# Interface review of a minibinder against a Caballeronia DUF1488 protein

The target is a DUF1488 domain-containing protein from Caballeronia, and the sequence shown may be one domain of it.

Target sequence: MNATNSVEPTIVGGGLAVAFELVAAGRVVKCTVSRESLQHYFWLQPDADDARVLKIFNDGRQRIVAVAERKARRLAATSIHLEAVDFQR

Starting minibinder, 89 residues: SKDARRFTRRANQLMNLMASLIENGEVNEKTIEKVERKYARLKKLYEKVMREEKDEAIKEAVFYLAKEVLKAYFDFIDVFEEIEAAAAQ

Predicted starting complex, target first:
Amino acid sequence: MNATNSVEPTIVGGGLAVAFELVAAGRVVKCTVSRESLQHYFWLQPDADDARVLKIFNDGRQRIVAVAERKARRLAATSIHLEAVDFQR
Amino acid sequence: SKDARRFTRRANQLMNLMASLIENGEVNEKTIEKVERKYARLKKLYEKVMREEKDEAIKEAVFYLAKEVLKAYFDFIDVFEEIEAAAAQ
Repeated sequence: MNATNSVEPTIVGGGLAVAFELVAAGRVVKCTVSRESLQHYFWLQPDADDARVLKIFNDGRQRIVAVAERKARRLAATSIHLEAVDFQR
Repeated sequence: SKDARRFTRRANQLMNLMASLIENGEVNEKTIEKVERKYARLKKLYEKVMREEKDEAIKEAVFYLAKEVLKAYFDFIDVFEEIEAAAAQ
């Protein structure tokens, strides 16, 4: 049962990614962002524990969601994975 | 520590630079490359401080200042991307 759609990010992939959701064009998009992206673009320390990973994700959430929205729109997809290359200008 | 003070000085200088570029309408390919170089160097200094600094209060202060830098940098990137989008239309 999912009475409220959770906006809480979660650690997935054995610690290698953070899962989150966004709404694009009226549809829910299921997203992940790699730990490597957080390390490269959000200054996450390589040895950070899960709490620090989630804090860094939340501090960068606005940018991460913006990148995810662009990729989802470009691919017309409802499930996407963000890699470090997706954060390049 | 010496590196923590250097980080603080350079973080404030970079944030001031980015704010000035936005305010003066000088966000372009040349200035974004300058910002990118300073951002990358600041990241390396941050990593050094977080690895080597023994005072937890200093590390925490550096961590929170880094969050301010990241937010300012992402705001700067958002401005640049808006300009690129307008030029592509």

The target site includes the helical residues Q39 to F42, the loop residues W43 and Q45, a mostly charged helical face (R52, K55, I56, D59, R63 and R70), and the terminal R89. The binder meets it mainly through helices 2 and 3. All structures and binding effects described here come from computational prediction rather than measurement. Each variant is made from, and compared with, the incumbent, meaning the best design so far.

## Around target W43 and D59

E36D/Y46I is computed to be strongly unfavorable. In the starting design, binder E36 forms a salt bridge with target R89, and binder Y46 lies against target W43. The variant cannot be placed reliably on the target, so its contacts are unknown. Aspartate's shorter reach and the loss of the aromatic ring are both plausible costs.

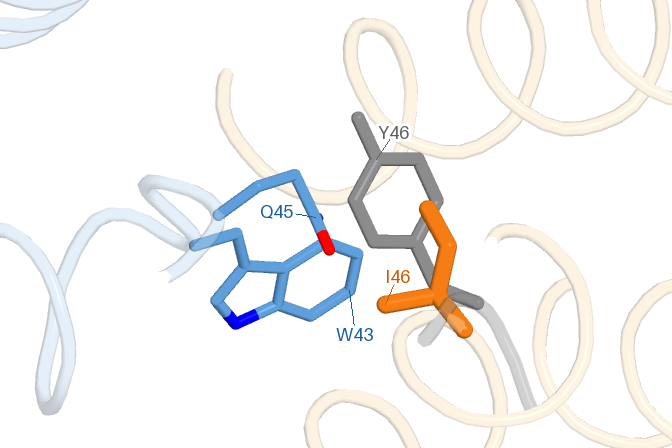
Y46I beside target W43 and Q45, with the old side chain in gray, the new one in orange and target residues in blue. These views use one predicted model apiece and draw its polar contacts as dashes; a bond that most other predictions lack is treated as absent in the text.

With I32V/A66R, predicted affinity is much higher, and this variant becomes the incumbent. Binder A66 touches only target W43. Arginine keeps that contact while adding a hydrogen bond to the target's F42 backbone and a salt bridge with D59. Binder E60 also gains a salt bridge with target R52, whereas the smaller V32 now only grazes target R89. Arginine, with its long stem and charged, hydrogen-bonding tip, is the likelier source of the gain, although neither edit is tested alone.

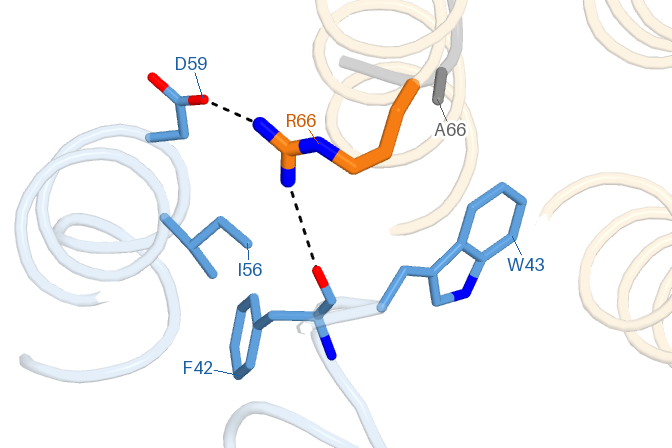
A66R among target F42, W43, I56 and D59.

R66M/D78E is expected to be a much weaker binder. No dependable bound arrangement emerges. Methionine is long but cannot supply arginine's bonds to target F42 and D59, and lengthening binder D78 may disturb its salt bridge with target R63.

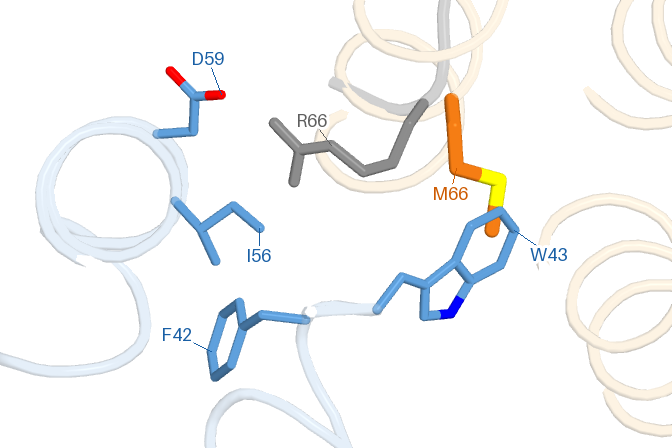
R66M, overlaid on the incumbent's pose, with target F42, W43, I56 and D59.

Predicted affinity is also much lower for E36Y/R66V. Binder V66 still touches target W43 but makes neither of arginine's polar bonds. Y36 gives up the salt bridge with target R89 and finds no lasting partner, and binder I77 loses R89 too. New links from binder Y39 to the target's Y41 backbone and from binder E81 to target R70 apparently do not compensate.

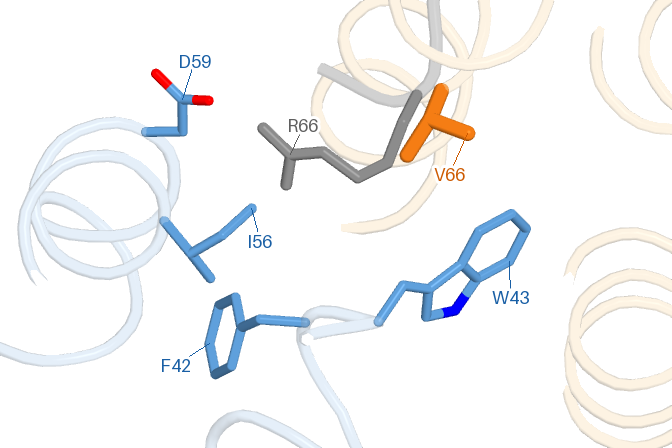
R66V with target F42, W43, I56 and D59.

## The target's aromatic residues and the K55 face

E36W/F63W is computed to be highly unfavorable. Binder W36 rests against target Y41 in place of the salt bridge with R89, while W63 meets the same target residues as phenylalanine: R52, K55 and I56. The links to target Y41 and R70 appear again, but binder E60 loses target R52 and binder I77 loses R89. Lost charge pairing, perhaps with crowding by the larger ring at 63, could explain the result.

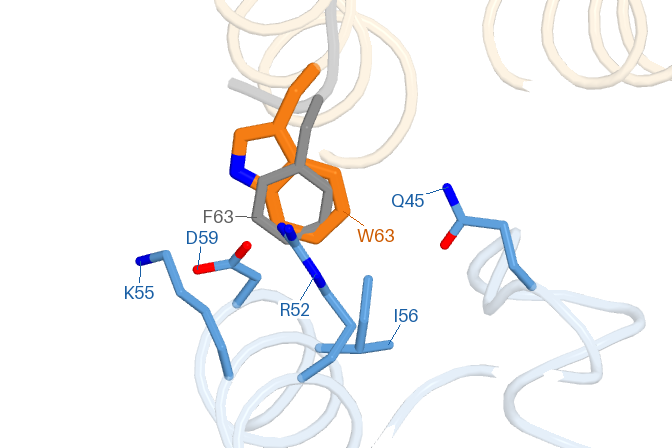
F63W near target R52, K55, I56 and D59.

For L42V/Y64D, predicted affinity is far lower. In the incumbent, binder L42 sits against target W43, and Y64 has no consistent target partner. The variant's placement is uncertain. Valine may fall short of the tryptophan, and both new residues are relatively poor helix formers, but the effects cannot be separated.

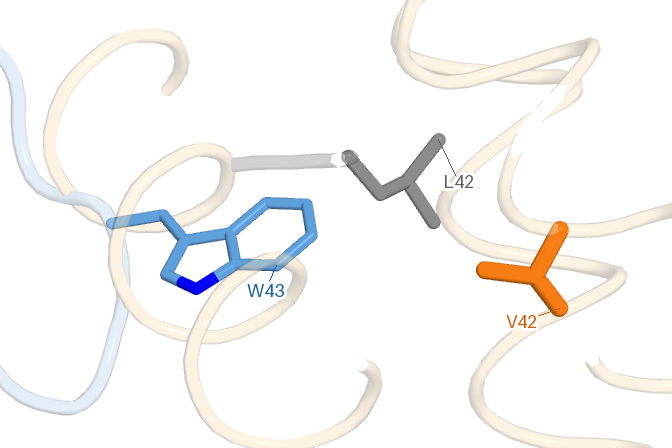
L42V, superimposed on the incumbent's pose, beside target W43.

Y46H/M50K is expected to bind much more weakly. The edits replace the binder side chains that cover target W43 and Q45, respectively, and no trustworthy complex results. A smaller, more polar ring and a charged lysine may cover this loop less well than tyrosine and methionine do.

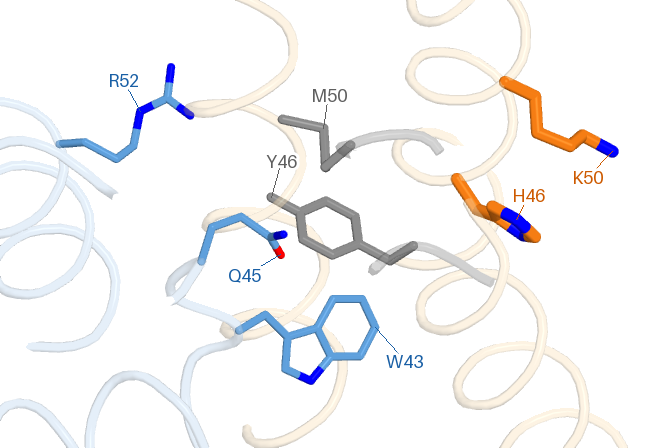
Y46H/M50K, overlaid on the incumbent's pose, with target W43, Q45 and R52.

K43Q/F80L leaves predicted affinity about the same and is not carried forward. Binder K43 touches target H40 and W43 and donates a hydrogen bond to the H40 backbone. Glutamine stays against W43 and bonds to it instead. Binder L80 makes fuller contact with target R89 than F80 does. One hydrogen bond may stand in for the other, though the two edits could also offset each other.

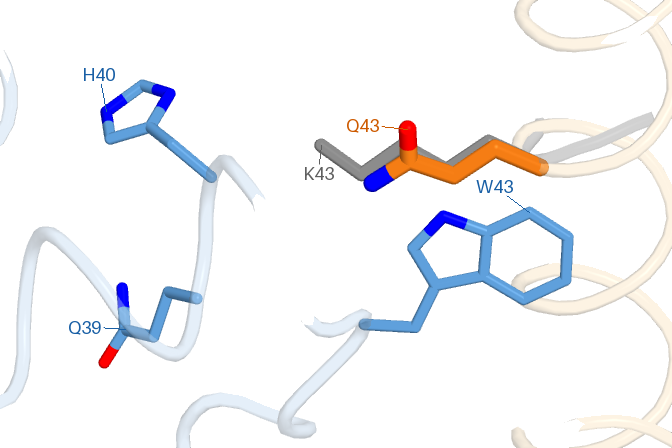
Binder K43Q near target Q39, H40 and W43.

Y39L/Y64E is computed to be strongly favorable, and both edits join I32V/A66R in the new incumbent. Binder L39 keeps nonpolar contact with target W43 without tyrosine's hydrogen bond. E64 turns an unengaged binder position into a salt bridge with target K55, while binder I77 loosens from target R89. An acid plausibly suits this spot because K55 lies near the binder's own positive K67. Leucine may also fit W43 better, and either edit could carry the gain.

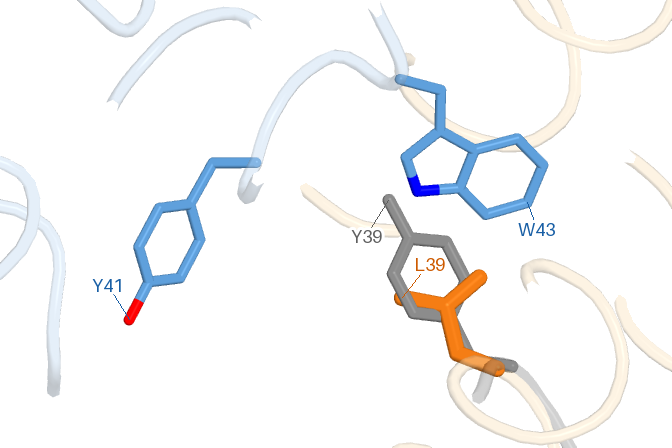
Y39L beside target Y41 and W43.

With L39Y/K43S, predicted affinity is much lower. The restored tyrosine hydrogen-bonds to target W43 and the Y41 backbone, but the short serine touches only W43 and loses H40. Elsewhere, binder E60 and E64 lose their salt bridges, and R66 loses its bond to the target's F42 backbone. Added contacts with target W43, I56 and R70 suggest that the interface shifts as a whole, so tyrosine's extra hydrogen bonds cannot be judged in isolation.

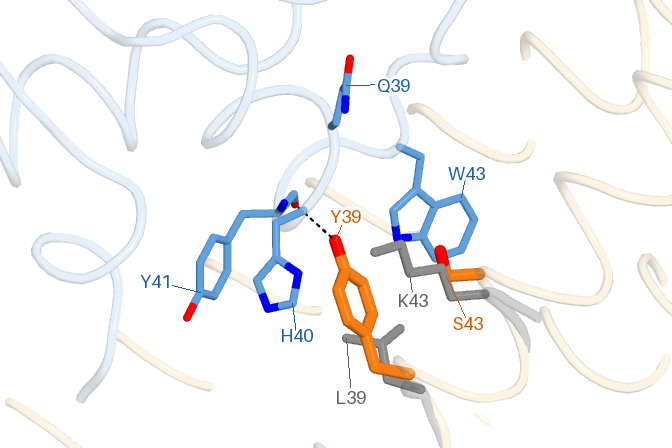
L39Y/K43S with target Q39, H40, Y41 and W43.

## The target's charged helix

V32N/K67Q is expected to be a far weaker binder. In the current incumbent, V32 rests against target R89, and K67 pairs with target D59 despite the nearby positive K55. The variant has no well-defined position on the target. Glutamine would remove both the repulsion and the salt bridge, possibly a poor trade, and asparagine puts a polar group where valine offers a nonpolar surface.

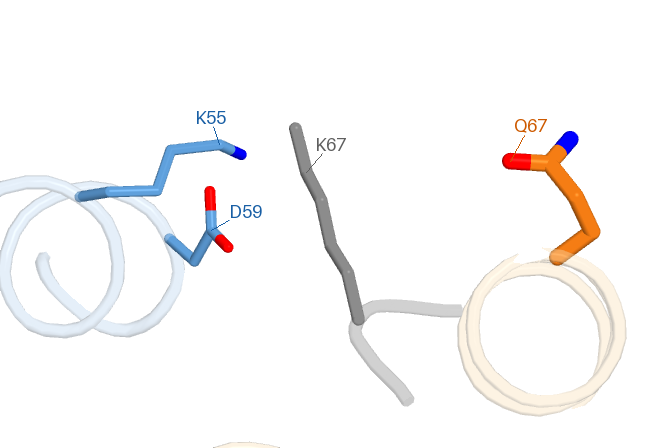
K67Q, superimposed on the incumbent's pose, with target K55 and D59.

F63Q/F74V is computed to be unfavorable, though less severely so. Binder Q63 retains target R52 but loses K55 and I56, and V74 retains target R63 but loses F42. The binder's hydrogen bond to target H40 and salt bridge with R52 also disappear, as does the close approach of binder K67 to target K55. Each phenylalanine reaches a hydrophobic residue that its replacement misses, which probably contributes to the decline.

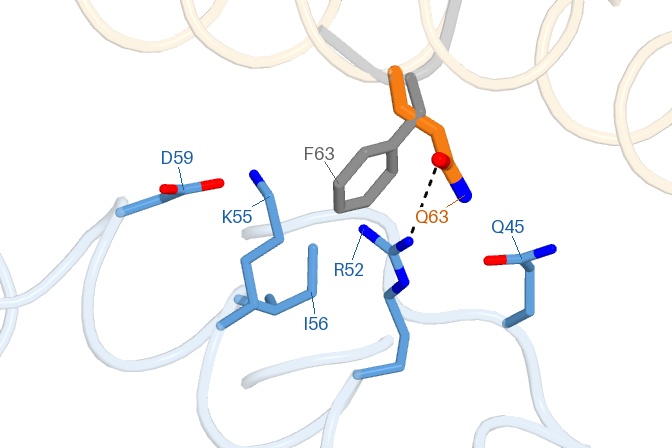
F63Q near target R52, K55, I56 and D59.

Predicted affinity for F63W/E81D is much lower. Tryptophan again keeps phenylalanine's partners, while the shorter binder D81 no longer bridges to target R63. Binder K43 loses its bond to target H40, M50 leaves target Q45, and E60 separates from target R52. That E60 pairing is lost in both W63 variants, hinting that the larger ring disturbs its surroundings, although each also loses a salt bridge at its other edited position.

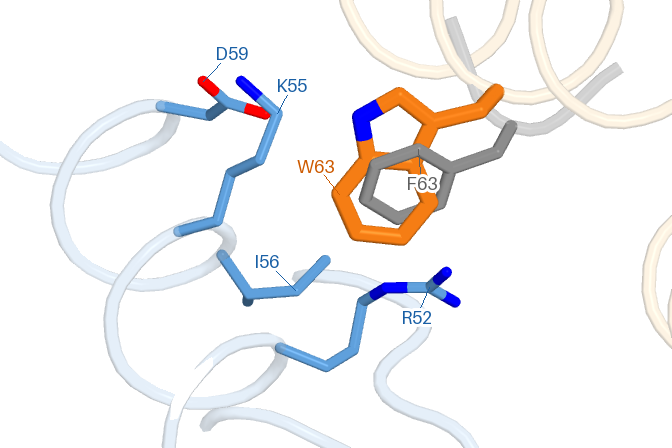
F63W with target R52, K55, I56 and D59.

## From the W43 loop to target R89

Y46R/R66Q is computed to be very unfavorable. The complex is too uncertain to show new contacts. Arginine at binder position 46 removes an aromatic partner of target W43. Glutamine at 66 could in principle still bond to the target's F42 backbone, but it has no charge to pair with D59.

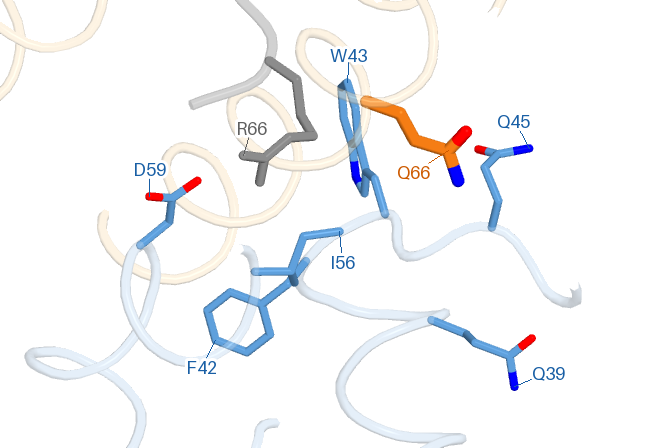
R66Q, overlaid on the incumbent's pose, with target residues including F42, W43, I56 and D59.

V32Q/Y46W is expected to be a much weaker binder. The edits alter the incumbent's contacts with target R89 and W43, and no reliable binding geometry is found. Tryptophan preserves aromatic character at 46 but may be too bulky. Alternatively, the polar glutamine at 32 may account for much of the loss.

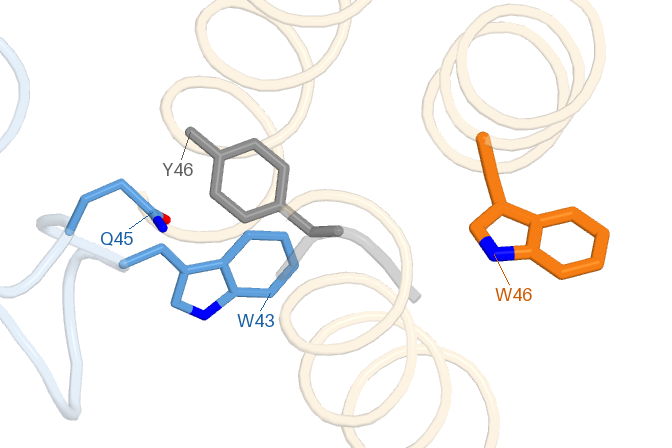
Y46W, superimposed on the incumbent's pose, beside target W43 and Q45.

For R66K/K67R, predicted affinity is far lower. Both binder positions form salt bridges with target D59 in the incumbent, and the swap preserves their charges, yet the variant cannot be placed with confidence. Shape therefore seems to matter as well as charge. Lysine's amine may be unable to span the target's F42 backbone and D59 as arginine's broad guanidinium group does, or arginine at 67 may fit poorly beside target K55.

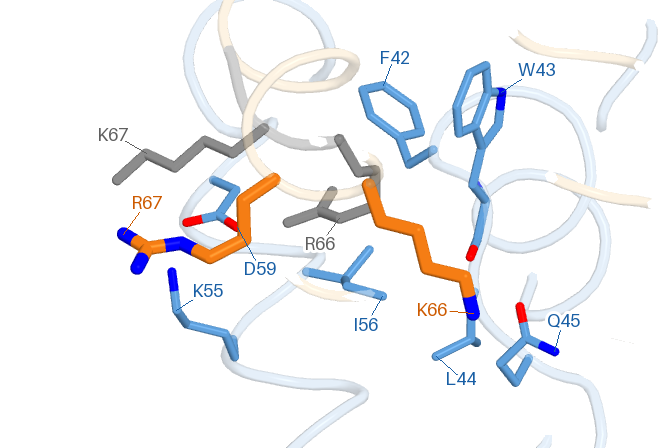
R66K/K67R, overlaid on the incumbent's pose, with target residues including F42, W43, K55 and D59.

V32D/I77E is computed to be strongly unfavorable. In the incumbent, V32 contacts target R89, and I77 only brushes target R63 and R89. Acids might seem natural partners for these arginines, but the variant's bound position is unresolved, so contacts cannot explain the result. Possible causes are lost nonpolar packing between the binder's helices and repulsion from its existing acids.

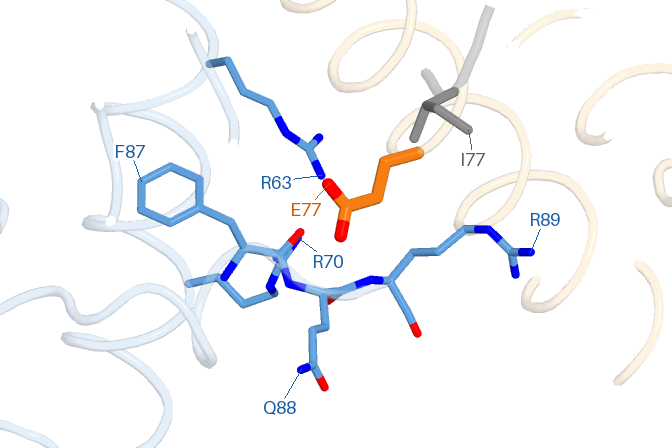
I77E, superimposed on the incumbent's pose, with target residues including R63, R70 and R89.

## The interface as a whole

The best design overall carries I32V/Y39L/Y64E/A66R. Its predicted affinity is much higher than that of the starting design, and its interface is modelled with confidence.

Final sequence: SKDARRFTRRANQLMNLMASLIENGEVNEKTVEKVERKLARLKKLYEKVMREEKDEAIKEAVFELRKEVLKAYFDFIDVFEEIEAAAAQ

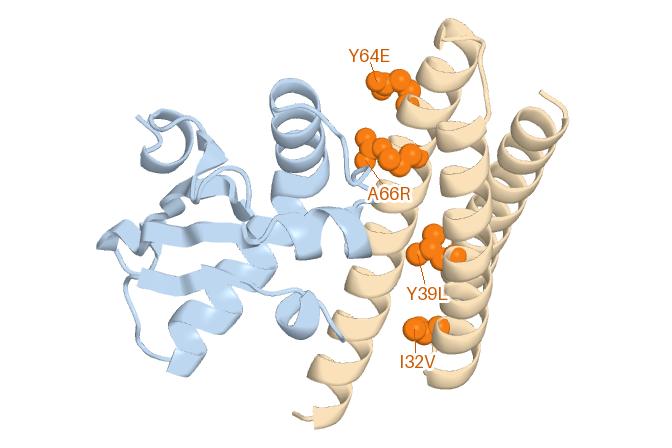
The final complex, with the target in pale blue, the binder in pale orange and side chains that differ from the start as orange spheres.

Because every variant changes two residues, preferences at single positions are inferences. The predictions favor a largely nonpolar enclosure for target W43, built from binder F7, L39, L42, Y46 and L70, with M50 against target Q45. Binder position 43 appears to accept a long hydrogen-bond donor, either lysine or glutamine. The most consistent preference is for arginine at 66, which joins target W43, the F42 backbone and D59, with binder K67 also pairing with D59.

Around this center, the predictions favor phenylalanines at binder positions 63 and 74 to reach target I56 and F42, and a small nonpolar residue at 32 against target R89. They also favor acids that reach the target's basic residues: binder E36 for R89, E60 for R52, E64 for K55, and D78 and E81 for R63.

The predictions argue against replacing binder Y46, R66 or K67, even with similar residues, and against tryptophan at 63, polar residues at 32, or changes in the length of the paired acids. Added acids near the target's arginines and added hydrogen bonds do not by themselves raise predicted affinity, so each new contact is best weighed against the packing and charge pairs it displaces.